# A nanobody against a DUF6093 family protein

Target, a DUF6093 family protein from Propionibacterium freudenreichii: MAAMTPEMLHKARAAFESTLTDTVTITRPTGTHLDANKTRVTDWTPVWTGAGLVQQSSWQTAVIDKAGLAKIVTTHIAKLPVSADVKPGDRITVTDSLDPANQHTWQVGADHSQGWAVLRRMQVDPV

Starting nanobody, numbered sequentially rather than by an antibody scheme: QVQLAESGGGLVQAGGSLRLSCAASGRGYIIIQMGWFRQAPGKERDFVAGIVVPNGKTYYADSVKGRFTITRDNYKNTLYLQMDSLKPEDTAVYYCKGRVLSLDTLERQSVWGQGTLVTVSS

Modelled complex:
């Protein structure tokens, strides 16, 4: 089968991006400083703002905690436009969502974009 | 370009009902979200109700939950706000807001209507 044309790719990006319903800000660790209590804190520098959506993944994982108890761990994925400036170690803050329960900050882990030309998919954990 | 036009405001006695409409017009955009906001004299513009267009999920401010119902007619591209059990505290100018995505540039913007006055008398 022929590769996707630039026009088809643009239309696919528009269709996907229409589902990214929230606004997010991405911050990056760029250094540290001492606060008023002489505690070292990370400098989180805004690097990008735009469309996004954090969703619970469709799968769950059971893990064993320190006490030997099984816990169900839910994975979350941040979906972003291909233009987003995001990398592992960043944080994503949902700054504008119709659902107030979504207004959280997330720690960015692995990049799961996997050759999709229409989105960035980043594994995230709650901060 | 997308334009939003509200209608259906007016004067109503407490306990009454009104239905607001917001017609969206224009080409070359996808509407991602629509919603209603209101502004009473001397106050900031407050969220009333909203709908996420791709999945149809709706959200309400606590002050209107159970009394107001937001719906959208995808065929007519029109947003509605059914307001029941109206109170004098609901008196405000009601604004329709849309969040849209340009099909050509993939840029996003917010669009506001001009507002429609709702007055609830005691």
């Amino acid at each position: 089968m022929a590769a996707m044309t630039p026009e088809m790719l643009h239309k696919a990006r528009a269709a996907f991006e229409s589902t990214l319903t929230d606004t997010v800000t991405i911050t990056r660790p760029t250094g540290t400083h001492l606060d008023a209590n002489k505690t070292r804190v990370t400098d989180w520098t805004p690097v990008w703002t735009g469309a996004g959506l954090v969703q619970q993944s469709s799968w769950q994982t059971a893990v064993i905690d320190k006490a030997g108890l099984a816990k169900i761990v839910t994975t979350h994925i941040a979906k972003l436009p291909v233009s987003a400036d995001v990398k592992p170690g960043d944080r994503i803050t949902v700054t504008d969502s119709l659902d107030p329960a979504n207004q959280h900050t997330w720690q960015v882990g692995a990049d799961h974009s996997q050759g999709w030309a229409v989105l960035r998919r980043m594994q995230v954990d709650p901060v | 370009q997308v334009q939003l036009a509200e209608s259906g405001g007016g004067l109503v006695q407490a306990g009454g009902s009104l239905r607001l409409s917001c017609a969206a017009s224009g080409r070359g955009y996808i509407i991602i979200q629509m919603g209603w906001f209101r502004q009473a004299p001397g106050k900031e513009r407050d969220f009333v109700a909203g709908i996420v267009v791709p999945n149809g999920k709706t959200y309400y401010a606590d002050s209107v939950k159970g009394r107001f119902t937001i719906t959208r007619d995808n065929y007519k591209n029109t947003l509605y706000l059914q307001m029941d059990s109206l109170k004098p505290e609901d008196t405000a100018v009601y604004y329709c807001k849309g969040r849209v995505l340009s099909l050509d540039t993939l840029e996003r913007q917010s669009v506001w209507g001009q507002g429609t006055l709702v007055t609830v008398s005691s």

All structures and effects described here are model predictions, untested by experiment.

## CDR3 and the neighbouring loops

Step 1. When I30K+R99K+L101F+R108K was introduced into the starting design, the first template, predicted binding was greatly weakened. Binder I30 had rested on target S18, and L101 on target A14, E17 and S18. Binder R99 had hydrogen-bonded to target T23 and formed a salt bridge with D96, while binder R108 bonded to the target backbone at E17 and L20. Lysine keeps arginine's charge but offers fewer hydrogen-bond donors, which may have mattered, though the variant had no reliable pose to inspect.

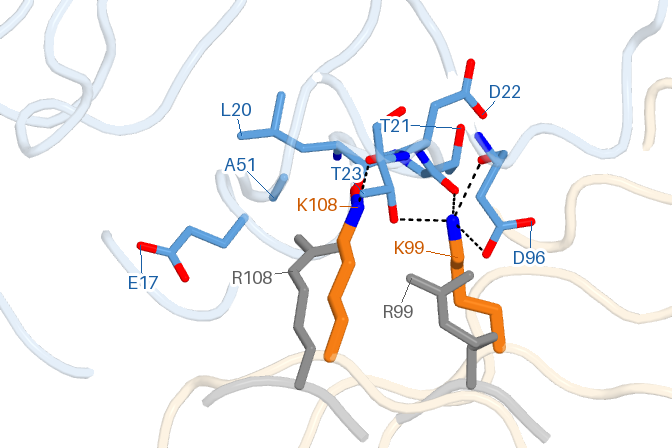
R108K and R99K near target E17, L20, T23 and D96, with old side chains gray, new ones orange and target residues blue. In every panel, a dashed line is a polar contact in that particular model; a bond that most other predictions lack is treated as absent in the text.

Step 2. Given Y59F+L101P+L106V+R108K, predicted binding dropped steeply, and the nanobody could not be placed with confidence. In the template, binder Y59 lay against target L98 and D99, and binder L106 against target H10 and A14. Valine shortens the reach of position 106, and proline at 101 constrains the CDR3 backbone. Either could have disturbed the fit along the target helix.

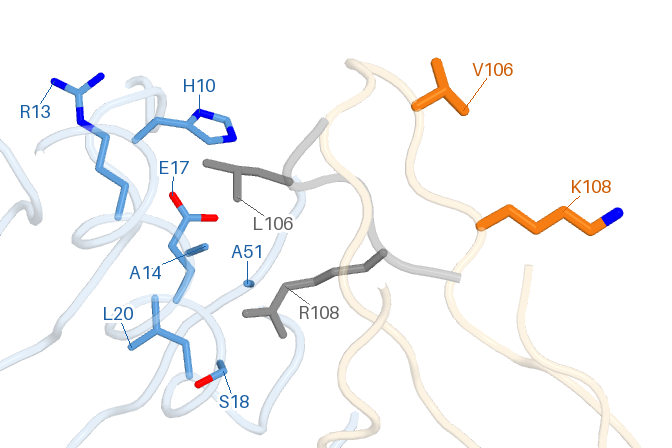
R108K and L106V, laid onto the template's pose, near target H10, A14, E17 and L20.

Step 3. The binder with L103I was predicted to outbind the template and replaced it. This CDR3 residue hydrogen-bonded to target H10 through its backbone both before and after, so its own contacts did not explain the gain. Isoleucine branches closer to the backbone than leucine and may have steadied the loop.

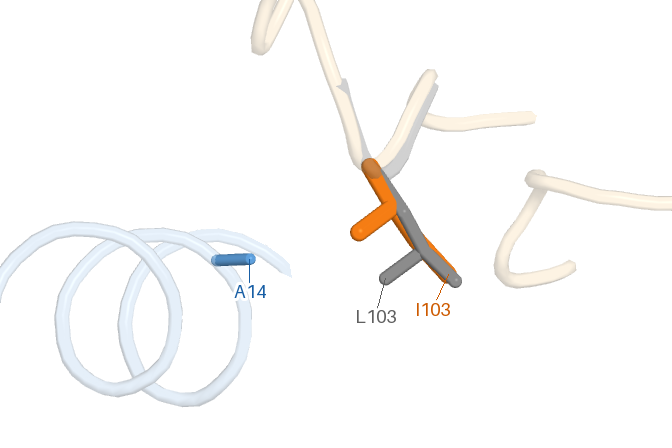
L103I beside target A14.

Step 4. Following I30M+G50R+P54L+L101I, predicted binding was sharply reduced, with no dependable pose. In CDR2, binder G50 had only grazed target L98, and P54 had rested on target T21. Arginine at 50 put a long, charged side chain near a hydrophobic residue where glycine had needed almost no room. Crowding was plausible, but the substitutions at the helix contacts, 30 and 101, could also have contributed.

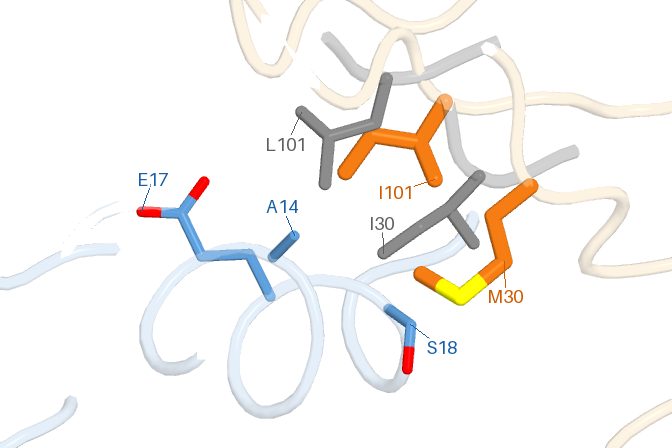
L101I and I30M near target A14, E17 and S18.

Step 5. When I51L+Y59F+I103Y+L106G was introduced, modelled binding was much weaker and the pose became uncertain. Binder I51 had made only marginal contact with target L98, whereas binder L106 now covered target H10, R13 and A14. Glycine removed that side chain altogether, and tyrosine replaced the recently adopted I103. Lost packing on the helix was a reasonable, unproven explanation.

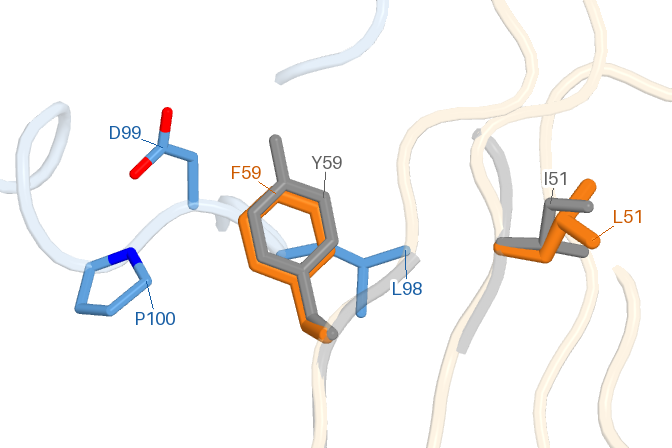
Y59F and I51L, laid onto the template's pose, near target L98, D99 and P100.

Step 6. Binding, given D104S+R108H, was computed to fall steeply. Binder D104 had made a backbone hydrogen bond to target H10, and binder R108 had reached the backbone of target E17 and L20 while lying against A51. Both replacements were shorter and largely uncharged. No trustworthy complex emerged, so the loss could be assigned only to the pair on this template.

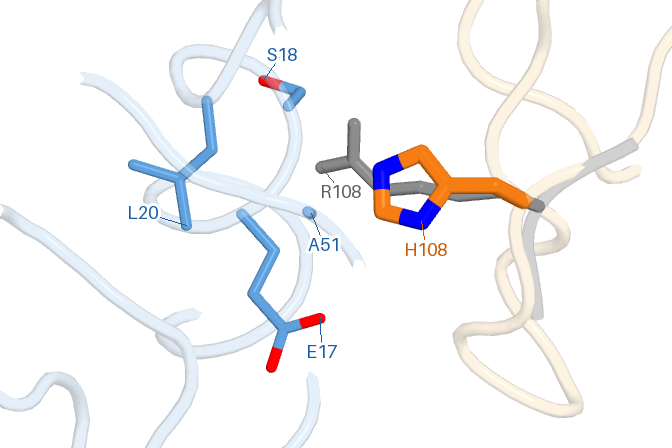
R108H, laid onto the template's pose, near target E17, L20 and A51.

## Contacts with the target helix and strands

Step 7. The binder with Y59F+L106F underperformed the template in the prediction. Binder F59 kept the contacts with target L98 and D99 and added P100, while binder F106 still covered target H10, R13 and A14. Elsewhere, however, binder R99 lost its salt bridge to target D96. The rings may have shifted the nanobody enough to trade a charge pair for less useful packing.

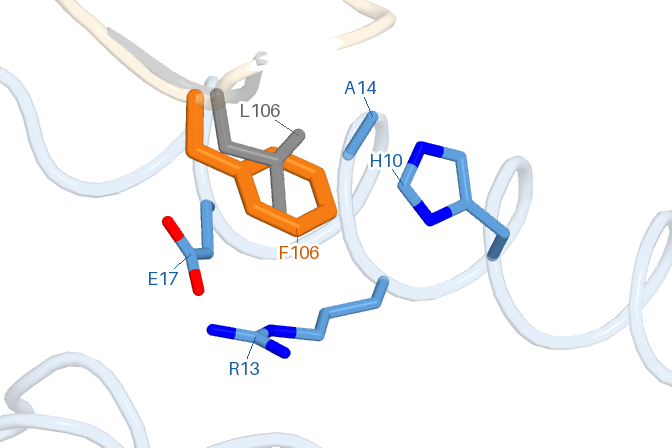
L106F near target H10, R13, A14 and E17.

Step 8. Following R99H+L106Y, predicted binding was greatly reduced. Binder Y106 kept the leucine's contacts, added a hydrogen bond to target H10 and reached target E17. But binder H99 held no lasting contact where arginine had engaged target T23 and D96, and binder D104 lost its backbone bond to target H10. Histidine was probably too short and too weakly charged to stand in for R99, and the extra helix contacts did not compensate.

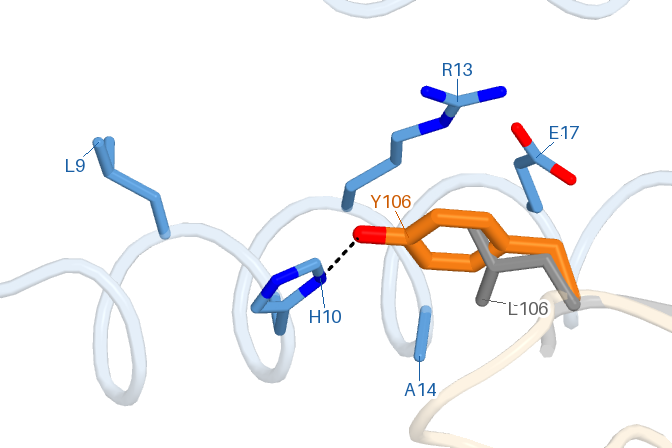
L106Y near target H10, R13, A14 and E17.

Step 9. When G50L+P54L+R99K+L101I was introduced, predicted binding was severely weakened, leaving no well-defined pose. As in step 4, the variant added bulk at binder position 50 near target L98, removed the proline on target T21 and reshaped position 101 on the helix. The bulk was uncharged this time, but binder R99 was also replaced, so a steric explanation remained tentative.

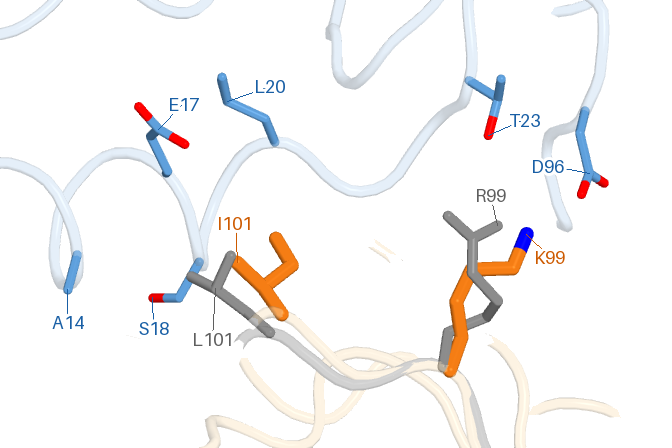
L101I and R99K, laid onto the template's pose, near target A14, E17, T23 and D96.

Step 10. Given Y59H+L106I, expected binding dropped a long way, and the model settled on no clear arrangement. Histidine offered target L98 a smaller, more polar ring than binder Y59 had. Isoleucine at binder position 106 preserved hydrophobicity but changed the shape presented to target H10, R13 and A14. A swap that had helped at 103 was evidently not guaranteed to help nearby, although Y59H could have been responsible.

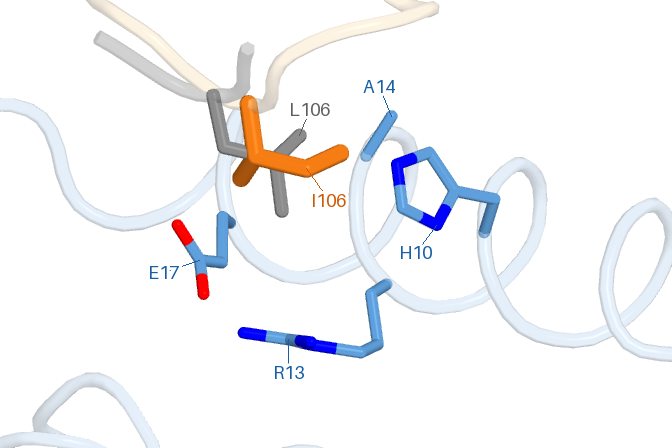
L106I near target H10, R13, A14 and E17.

Step 11. The binder with P54K+R108H outbound the template in the model, and both substitutions were carried forward. Binder H108 exchanged arginine's bonds to the target backbone for a hydrogen bond and packing with target E17, while staying on A51. Binder K54 left target T21 and only brushed T19. Binder V52 also lost target T21, but binder K97 gained a salt bridge to target D96. Since R108H had been part of the loss in step 6, its value seemed to depend on the accompanying substitution.

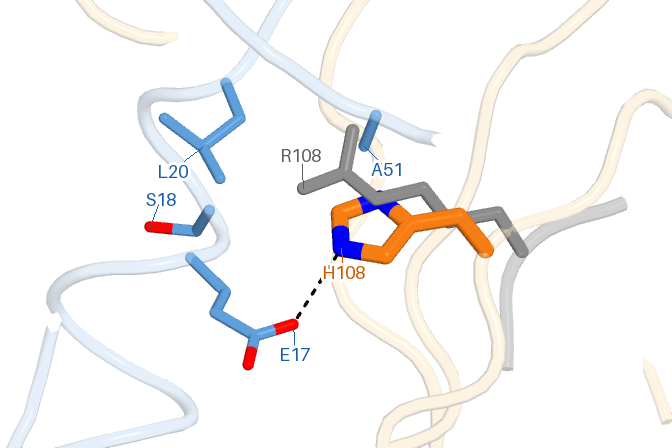
R108H near target E17, S18, L20 and A51.

Step 12. Following I30T+R99T+L101F+I103E, computed binding was heavily reduced and no pose was convincing. In this template, binder R99 lay on target D22 and hydrogen-bonded to T23, a reach that threonine was unlikely to match. The variant also made binder positions 30 and 103 more polar and put a bulky ring at 101, against the helix. Their separate costs were unknown.

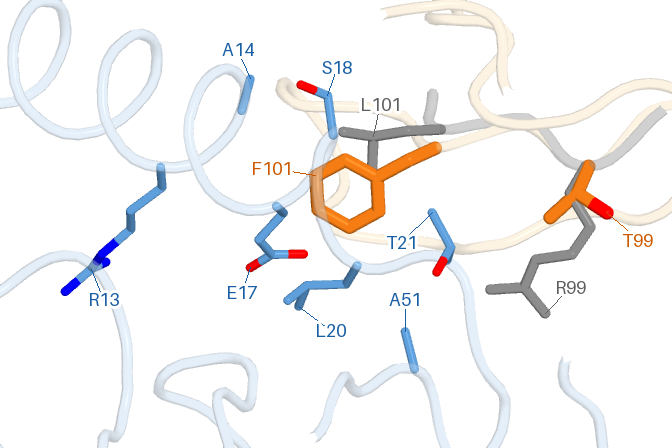
L101F and R99T, laid onto the template's pose, near target A14, E17, S18 and T21.

Step 13. When Y59F+R99H+L106H+H108L was introduced, predicted binding was far weaker, without a reliable placement. Leucine at binder position 108 could not reproduce histidine's hydrogen bond to target E17, and histidine at 106 made the contact with the helix more polar. R99H had also accompanied a large loss in step 8, adding to the suspicion that the target strand around T23 needed arginine's reach.

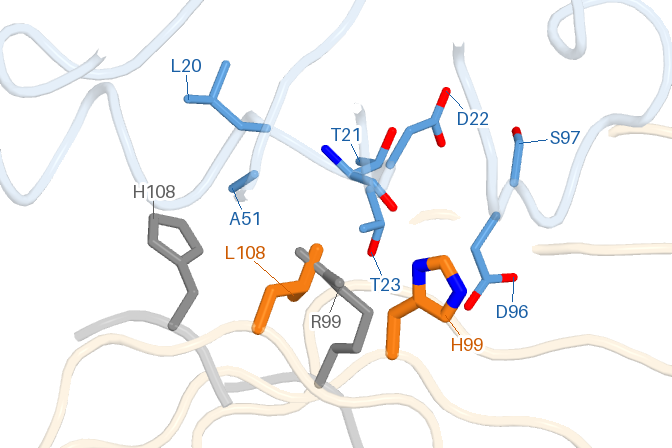
R99H and H108L near target L20, D22, T23, A51 and D96.

## CDR1, CDR2 and the target surface around T21

Step 14. Given Q33S+K54S+D104S+Q109Y, predicted binding rose, and the variant became the template. Binder S33 gave up glutamine's hydrogen bond to the target T21 backbone and barely reached L98. Binder S104 lost the backbone bond to target H10, and neither S54 nor Y109 engaged the target steadily. The only contact gained was binder V52 returning to target T21. Smaller neighbours may have let it settle there, but the contacts explained little of the improvement.

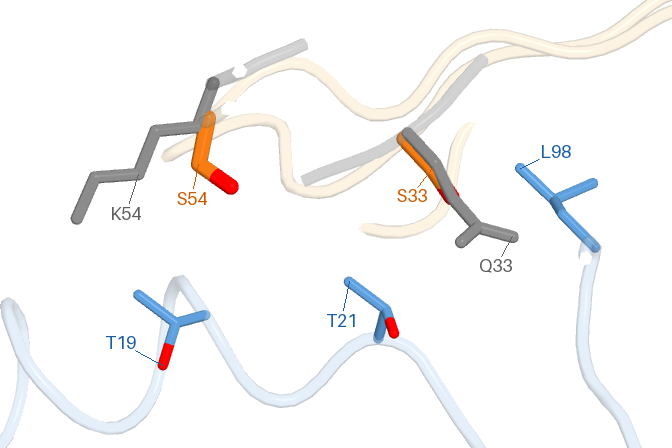
Q33S and K54S near target T19, T21 and L98.

Step 15. The binder with I32V+V52I was predicted to underperform the template by a wide margin and could not be positioned reliably. Binder I32 had spanned target S18 and T21, with binder V52 also on T21. The pair effectively moved a methyl group from CDR1 to CDR2. Overall hydrophobicity was preserved, so the placement of that bulk probably mattered more than its amount.

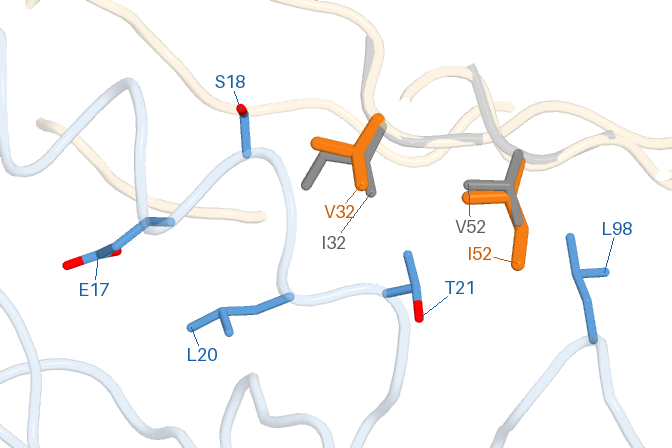
I32V and V52I, laid onto the template's pose, near target S18, T21 and L98.

Step 16. Following I30R+V52I+S104G+S110H, predicted binding was enhanced, and the whole set was kept. Binder R30 replaced nonpolar packing on target S18 with a hydrogen bond, a good match for a serine. Binder I52 stayed on target T21, and binder R99 gained packing on target D22. Binder G104 still only grazed target H10, while H110 lightly touched target T23 and D96. No substitution could be credited alone, but the tolerance of V52I here cast suspicion on I32V in step 15.

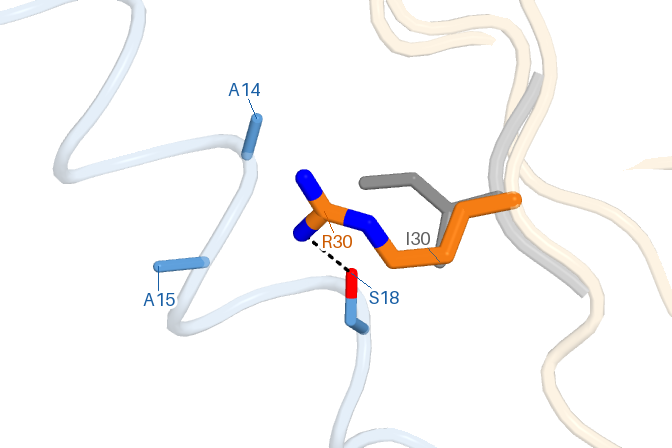
I30R near target A14, A15 and S18.

Step 17. When R30I+I32V+I103L+H108Q was introduced, modelled binding was greatly weakened and the pose was unresolved. The variant removed the arginine that bonded to target S18, undid step 3 and replaced the ring lying on target E17 and A51. Binder I30 and L103 had both been compatible with a defined complex in the starting design, making I32V and H108Q the likelier disruptors.

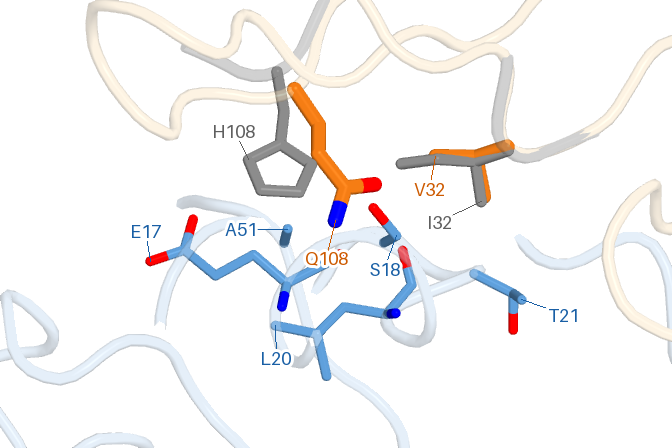
H108Q and I32V, laid onto the template's pose, near target E17, S18, T21 and A51.

Step 18. Given S33G+Y59V+R99D+H108F, predicted binding fell sharply, with no credible pose. Binder R99 had been hydrogen-bonding to target T23 and the T21 backbone, lying on T21 and D22, and pairing with D96. Aspartate put a negative charge near those acidic residues, where repulsion was likely. Valine at binder position 59 also offered less surface to target L98, and phenylalanine at 108 could not hydrogen-bond to target E17.

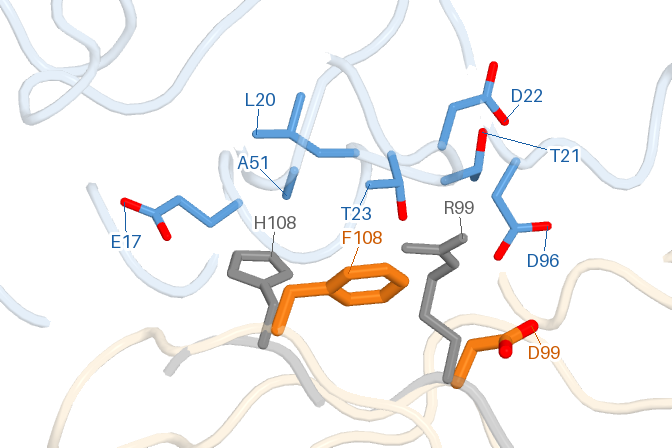
R99D and H108F, laid onto the template's pose, near target E17, T21, D22, T23 and D96.

## The whole interface

The best design came from step 16. It carried I30R+Q33S+V52I+P54S+L103I+D104G+R108H+Q109Y+S110H and was predicted to bind far better than the start, with a confidently modelled interface.

Its sequence: QVQLAESGGGLVQAGGSLRLSCAASGRGYRIISMGWFRQAPGKERDFVAGIIVSNGKTYYADSVKGRFTITRDNYKNTLYLQMDSLKPEDTAVYYCKGRVLSIGTLEHYHVWGQGTLVTVSS

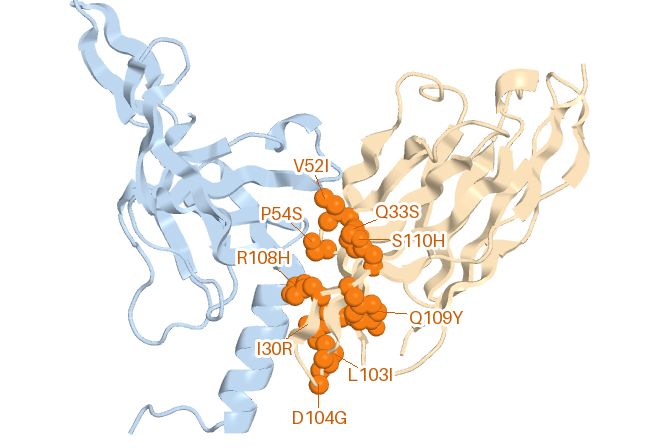
The final complex, with the target pale blue, the binder pale orange and side chains that differ from the start as orange spheres.

The predictions favored positive charge facing target D96, supplied by binder K97 and R99, with the arginine also reaching target T21, D22 and T23. Along the target helix from H10 to S18, they favored leucines at binder positions 101 and 106 and isoleucine at 103, whose backbone bonded to target H10. Hydrogen-bonding side chains suited the helix's far end, with binder R30 on target S18 and binder H108 on target E17. Binder I32 and I52 provided aliphatic packing on target T21, and the rings of binder F47 and Y59 covered target L98. Binder positions 33, 54 and 104 tolerated small residues.

Only L103I was tested alone, so the cautions rest on combinations. Every variant that replaced binder R99, L101, L106 or Y59, shortened I32 or enlarged G50 was predicted to bind worse. The predictions favored preserving those residues, avoiding negative charge near target D22 and D96, and tuning the positions around them.